Nanobody mutations at the interface with a DUF3244 domain-containing protein

The target is a DUF3244 domain-containing protein from Bacteroidales.

Target sequence: MMCFQIYAESKPSSNKNEGQQQLIRIFTSNSNRPRCPGRHLTCMYAGDHVTIDLPESISFAEIDIKDNETSVVTGVITYSDPTMYFESLSGSYDIFVITHSLDGTEQQYTATLNF

Starting nanobody, numbered sequentially along the chain: QVQLVESGGGSVQAGGSLRLSCAASGNTSSVIYMGWFRQAPGKEREGVAALVVAIGITYYADSVKGRFTVSLDNAKNTVYLQMNSLKPEDTALYYCAARRFSYNANQLNPENYQYWGQGTQVTVSA

Structure prediction before any mutation:
């Protein structure tokens, strides 16, 4: 069985640098049956921030935005404060998100963002 | 780079208390976790306590829960370890460490931490 990354088309809202992207769950399963992505997180973004629609079950999430293999921005968000701000970016980057559930479960997500 | 300087170690009788401090400097804005680790002679370094810098969520080794408290003073970029009800088994060299984003989950695993202080000795006599 295969799991794959899914991208959503960027949707402008009020600024030419704004976009929206679906974050695809990355499975590092210890089981013998890999799972396809069941739940997506939506990342709304602009040149100087990202906002992620975390479910209430998430205690916090770590964010890493990479230019190829190099981290350019890292930070933490919560359900109640779901936006991370940074110095403006332009171009294509990969975003990695680790969610930490209240029950201690972690999930990883990724997408490509075009700022 | 991140520099970490521990202080506050010393000798104390069992049942006593000590407070360790770890001053962080340099490029600290990318640090997600700060933690305390310890190593007794002839033993492996082990995790004691850690916190998520931005939001203050904490993690503790079972052996110290209820006795030790990790905390952060953001204004001073300083992490503290309050150690109460100390036991001879707590005798060790205590290290402060800092961690950026890591694709590994364990917050008390020393292999996941990139920056380390030189350590401060804690000795607990019976």

All structures and binding outcomes are computed predictions, and none has been checked by experiment.

The first mutant, F101Y, changes a binder CDR3 phenylalanine that rests against target E62, I63, D64, F96 and I98. Predicted binding is weaker than for the starting design, which stays as the current lead. The mutant cannot be placed on the target with confidence. Tyrosine adds only a hydroxyl, so this partly hydrophobic site may lack room or a partner for it.

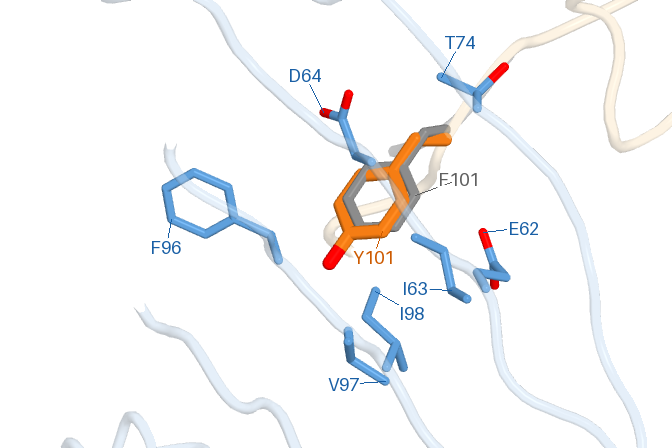
F101Y near target E62, D64, F96 and I98, with the old side chain in gray, the new one in orange and target residues in blue. Each close-up shows one of several predicted models, with close polar atoms joined by dashes; the text counts only contacts that most of the models share.

Y33H+Y103R replaces two binder tyrosines. Y33, in CDR1, lies against target E62 and hydrogen-bonds to it. Y103, in CDR3, hydrogen-bonds to target D64 and K66, contacts F96 and makes a backbone hydrogen bond to Q108. Predicted affinity is much lower than for the current lead. No reliable binding geometry emerges, and the effects of the two mutations cannot be separated.

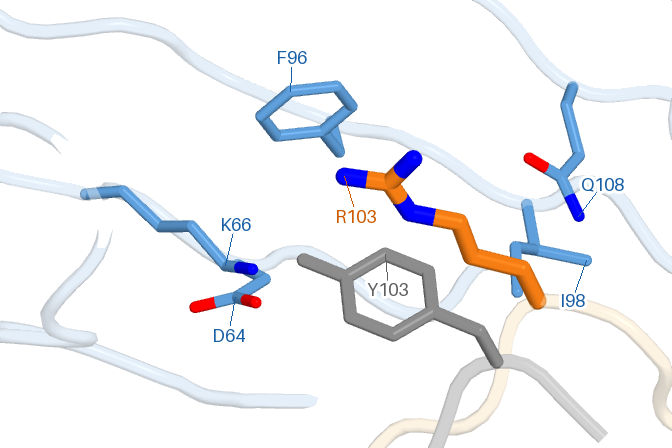
Y103R with target D64, K66, F96 and Q108.

I32V shortens a CDR1 side chain that sits against target E62 and V76. The mutation is predicted to be damaging, and the position of the nanobody becomes uncertain. Valine keeps the branched, nonpolar character, which suggests that the extra reach of isoleucine matters.

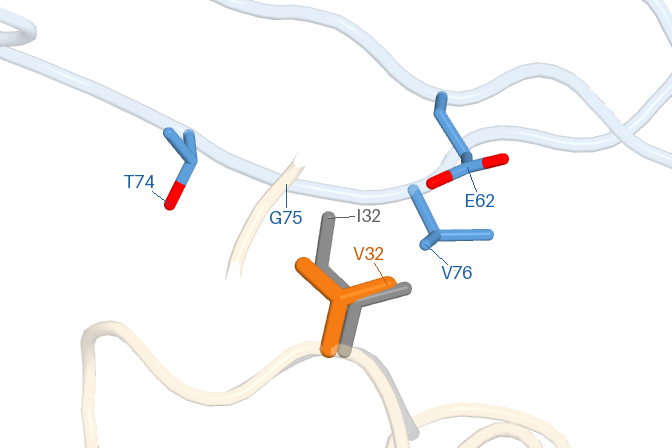
I32V beside target E62, T74 and V76.

S30P alters a CDR1 residue whose backbone hydrogen-bonds to target T74. Predicted binding is essentially unchanged, and the current lead is retained. Proline, which has no amide hydrogen to donate, only grazes T74, so the original bond probably contributes little.

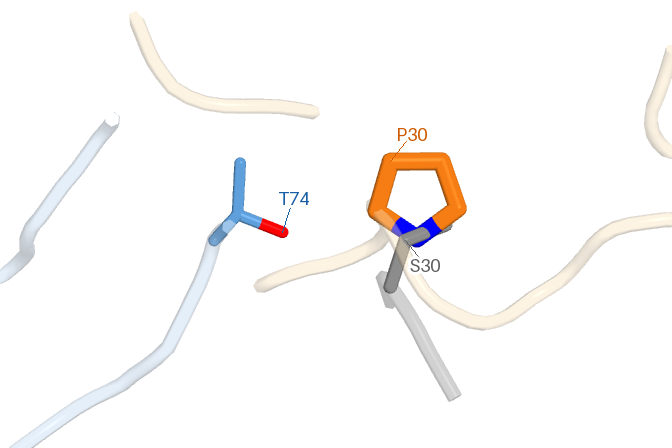
S30P next to target T74.

I32G removes the binder side chain that meets target E62 and V76. Predicted binding is far weaker, with no dependable model of the complex. The larger penalty than for valine fits a need for nonpolar bulk here, although glycine may also loosen the loop.

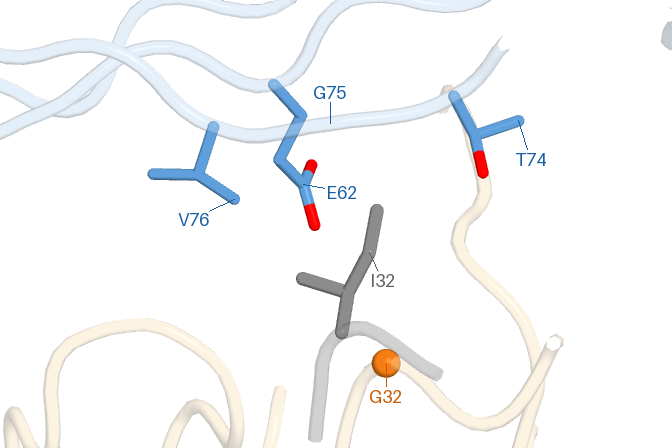
I32G with target E62, T74 and V76.

F101W+A105R enlarges two CDR3 residues: F101, on the target patch formed by E62, I63, D64, F96 and I98, and A105, against target E106. Predicted affinity is lower than for the current lead. W101 covers the same patch, while R105 forms a salt bridge with target E62 and contacts I98 and E106. However, binder Y103 loses its backbone bond to target Q108. The added bulk may displace the loop, though either mutation could be responsible.

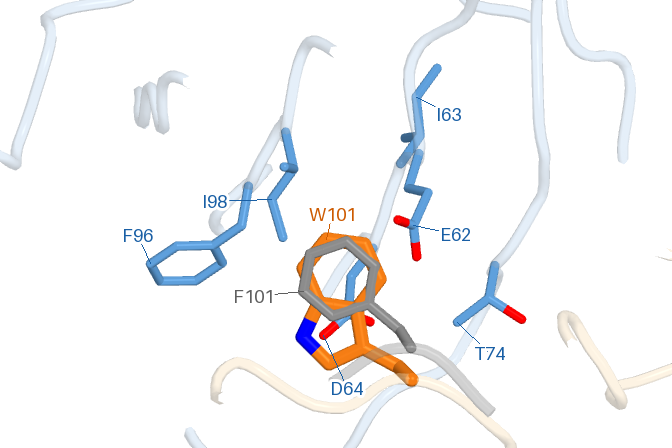
F101W among target E62, I63, D64, F96 and I98.

I57R puts a charge in CDR2, where the isoleucine leans on target F60. The change is predicted to be damaging. R57 hydrogen-bonds to target S59 instead, and binder I55 loses contact with target V76 and T78. Binder A54 gains target V76 and binder Y103 gains target Q108, but these additions apparently do not repay the lost hydrophobic packing around F60.

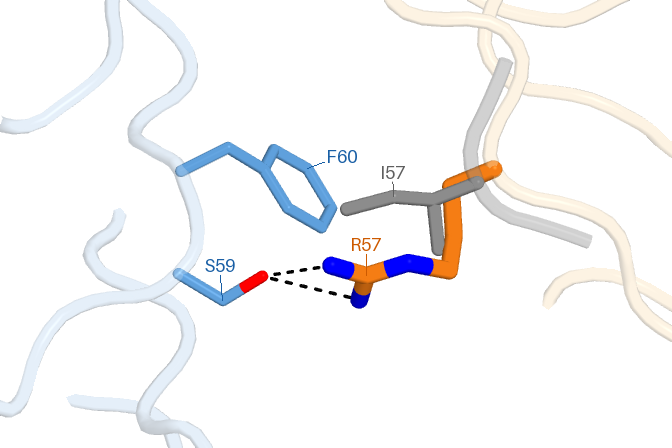
I57R near target S59 and F60.

S30K places a long side chain at the serine whose backbone bonds to target T74. Predicted binding is stronger, and this mutant becomes the current lead. K30 lies against T74 in place of the hydrogen bond, and binder I32 now reaches T74 too. The hydrocarbon stem of lysine probably helps by covering more of this target strand.

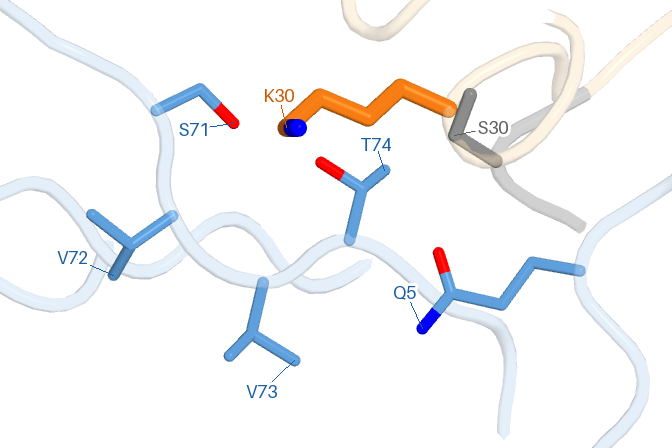
S30K along target S71, V72, V73 and T74.

A105T changes a CDR3 alanine that, in the current lead, only brushes target E106. The mutation is predicted to be advantageous and is carried forward with K30. T105 contacts target I98 and E106 and hydrogen-bonds to E106. Threonine seems suited to this mixed surface, offering a methyl group for packing and a hydroxyl for the carboxylate.

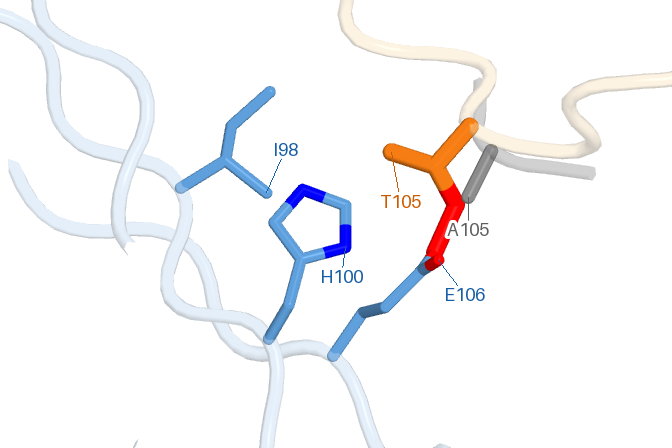
T105 replacing alanine near target I98, H100 and E106.

R100G+Y103P alters two more CDR3 positions. R100 makes marginal contact with target S71, while Y103 now rests on target F96 and Q108 and bonds to Q108 through its backbone. Predicted affinity is much higher, making this the current lead. G100 has no persistent target contact, and P103 keeps only the backbone bond. Elsewhere, binder R99 gains a salt bridge with target E62, and binder I32 regains target V76. A flexible glycine and a rigid proline may together reshape the loop favorably, but neither can be credited alone.

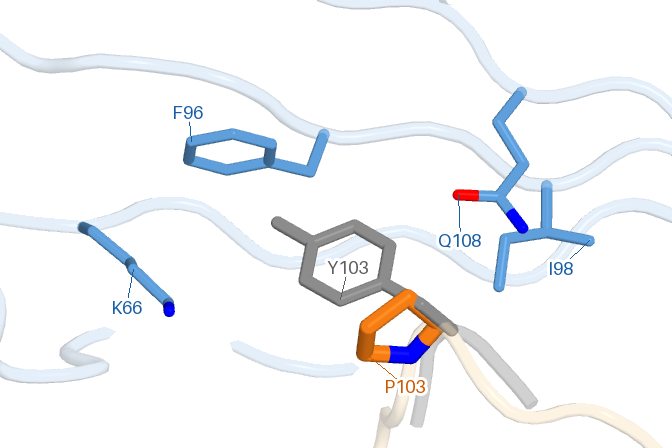
Y103P with target K66, F96, I98 and Q108.

E111K reverses the charge of a CDR3 residue that has no lasting contact with the target. The mutation is predicted to be tolerated, without a gain, and is not adopted. K111 also stays clear of the target, which probably explains why its charge matters little.

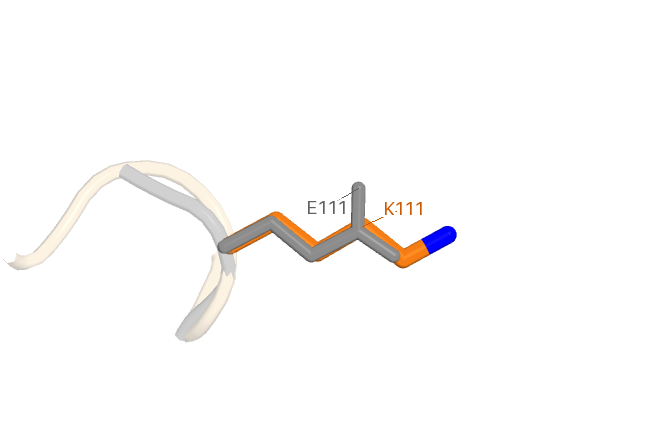
E111K, with no target residue close enough to be drawn.

Y33S removes the binder ring that lies against target E62 and hydrogen-bonds to it. Predicted binding is weaker than for the current lead. S33 makes no stable contact, binder I32 and V52 both lose target V76, and binder T105 loses target I98. Serine is presumably too short to deliver its hydroxyl to E62, and the wider losses suggest that tyrosine helps seat the neighboring loops.

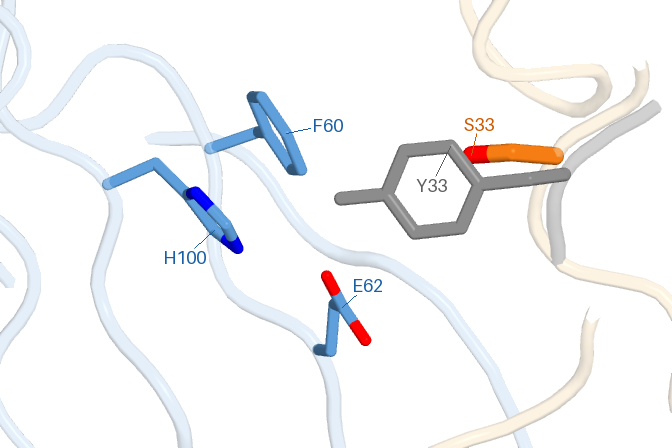
Y33S near target F60, E62 and H100.

P103R replaces the binder proline whose backbone bonds to target Q108. Predicted affinity is about the same, so proline stays. R103 preserves that bond, adds another hydrogen bond to Q108 and lies against target I26 and Q108. The extra contacts bring no clear benefit, suggesting that the backbone matters more here than the side chain. This result also points toward Y33H as the problem in Y33H+Y103R, although the surrounding sequence has since changed.

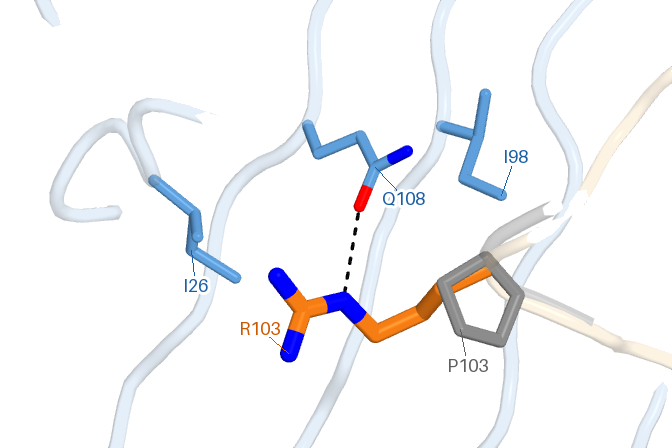
P103R with target I26, I98 and Q108.

Y59T+F101I changes a CDR2 tyrosine that just skims target F60, along with the phenylalanine on target E62, I63, D64, F96 and I98. The pair is predicted to be severely damaging. T59 has no sustained contact, and I101 keeps the rest of the patch but loses F96. Binder K30 loses target V72 and T74, while binder I32 exchanges target T74 for G75. Loss of the ring at 101 is a plausible cause, but Y59T may contribute.

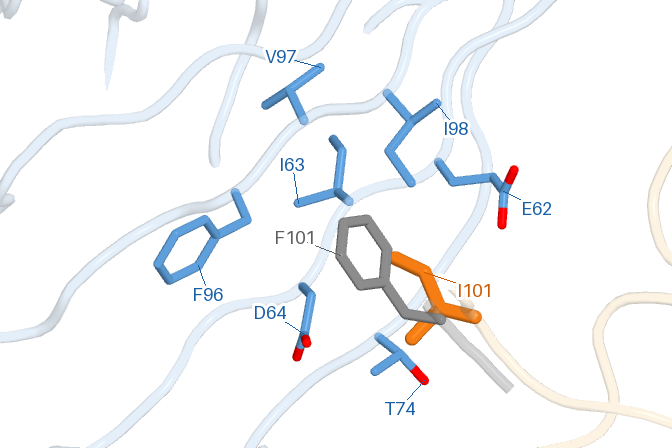
F101I among target E62, I63, D64, F96 and I98.

I32D introduces an acid where the binder isoleucine now contacts target E62, T74 and V76. Predicted binding is far weaker than for the current lead, and the mutant has no well-defined position on the target. Aspartate would remove nonpolar packing and bring a negative charge close to E62.

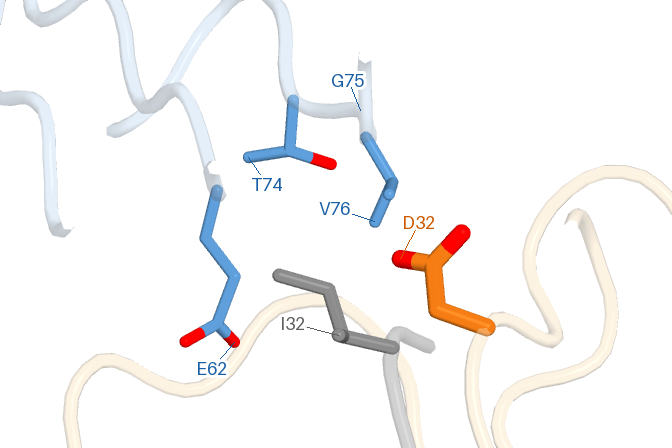
I32D facing target E62, T74 and V76.

I32K puts a positive charge at the same site, against target E62, T74 and V76. Predicted affinity is much lower, and the modelled complex is unreliable. Although lysine could in principle pair with E62, the results with both charges suggest that this site needs a well-fitting hydrophobic side chain.

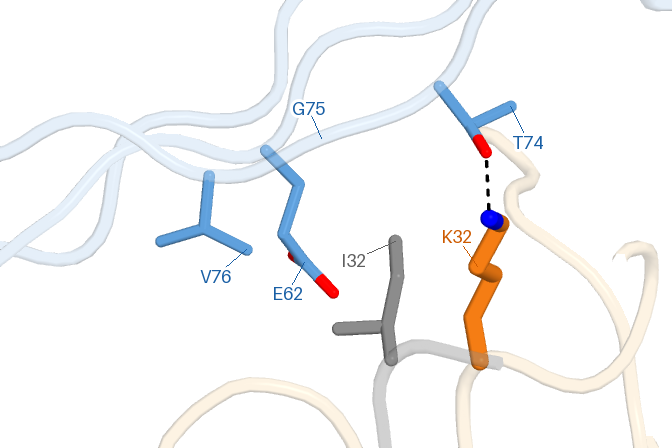
I32K facing target E62, T74 and V76.

F101L substitutes an aliphatic side chain for the binder ring on target E62, I63, D64, F96 and I98. Predicted binding is far weaker than for the current lead, and no convincing placement is found. Since leucine is also nonpolar, the site probably depends on the flat shape and size of phenylalanine.

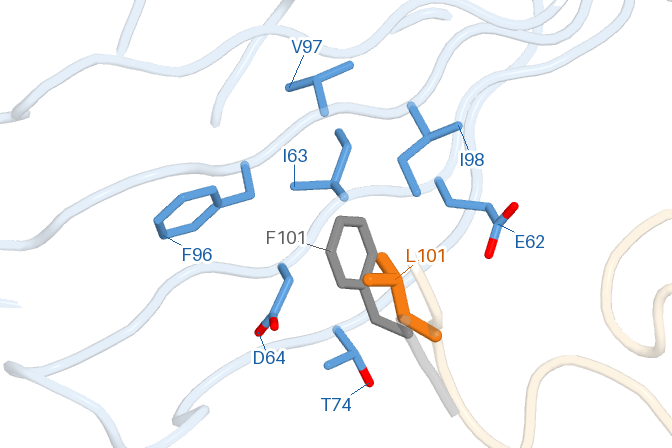
F101L among target E62, I63, D64, F96 and I98.

The best design overall is S30K+R100G+Y103P+A105T. Its predicted binding is much stronger than that of the starting nanobody, and its interface is modelled with confidence.

Final sequence: QVQLVESGGGSVQAGGSLRLSCAASGNTSKVIYMGWFRQAPGKEREGVAALVVAIGITYYADSVKGRFTVSLDNAKNTVYLQMNSLKPEDTALYYCAARGFSPNTNQLNPENYQYWGQGTQVTVSA

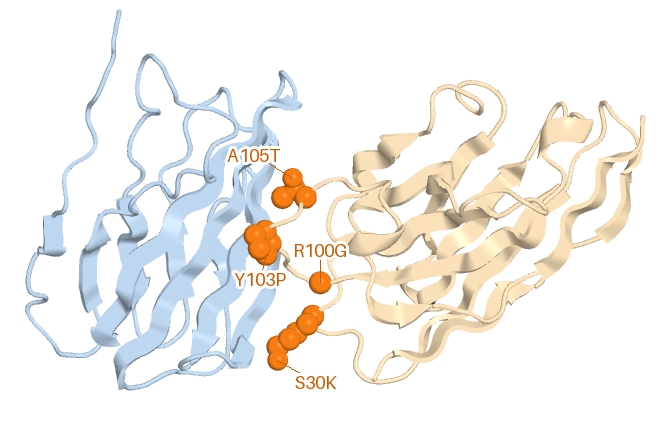
The final complex, with the target in pale blue, the binder in pale orange and the side chains that differ from the start as orange spheres.

Against this target, the predictions favor a binder that covers the exposed strands with closely fitted nonpolar side chains. Binder position 101 prefers phenylalanine, spanning target E62 to D64, F96 and I98, and position 32 prefers isoleucine, against target E62, T74 and V76. Binder V52, I55 and I57 supply hydrophobic cover for target F60, with V52 and I55 also reaching V76.

The favored polar contacts are binder Y33 and R99 with target E62, a compact threonine at 105 with target E106, and the backbone at 103 with target Q108. Lysine at binder position 30 lies along target S71, V72 and T74 and hydrogen-bonds to the S71 backbone. G100 and P103 are favored as a pair, although 103 also accepts arginine, and 111 tolerates either charge.

The predictions argue against shrinking or charging binder position 32, shortening Y33, replacing F101 even with a similar residue, or exchanging the packing of I57 for a polar contact. An added hydrogen bond or salt bridge is not expected to help when it comes at the cost of the existing fit.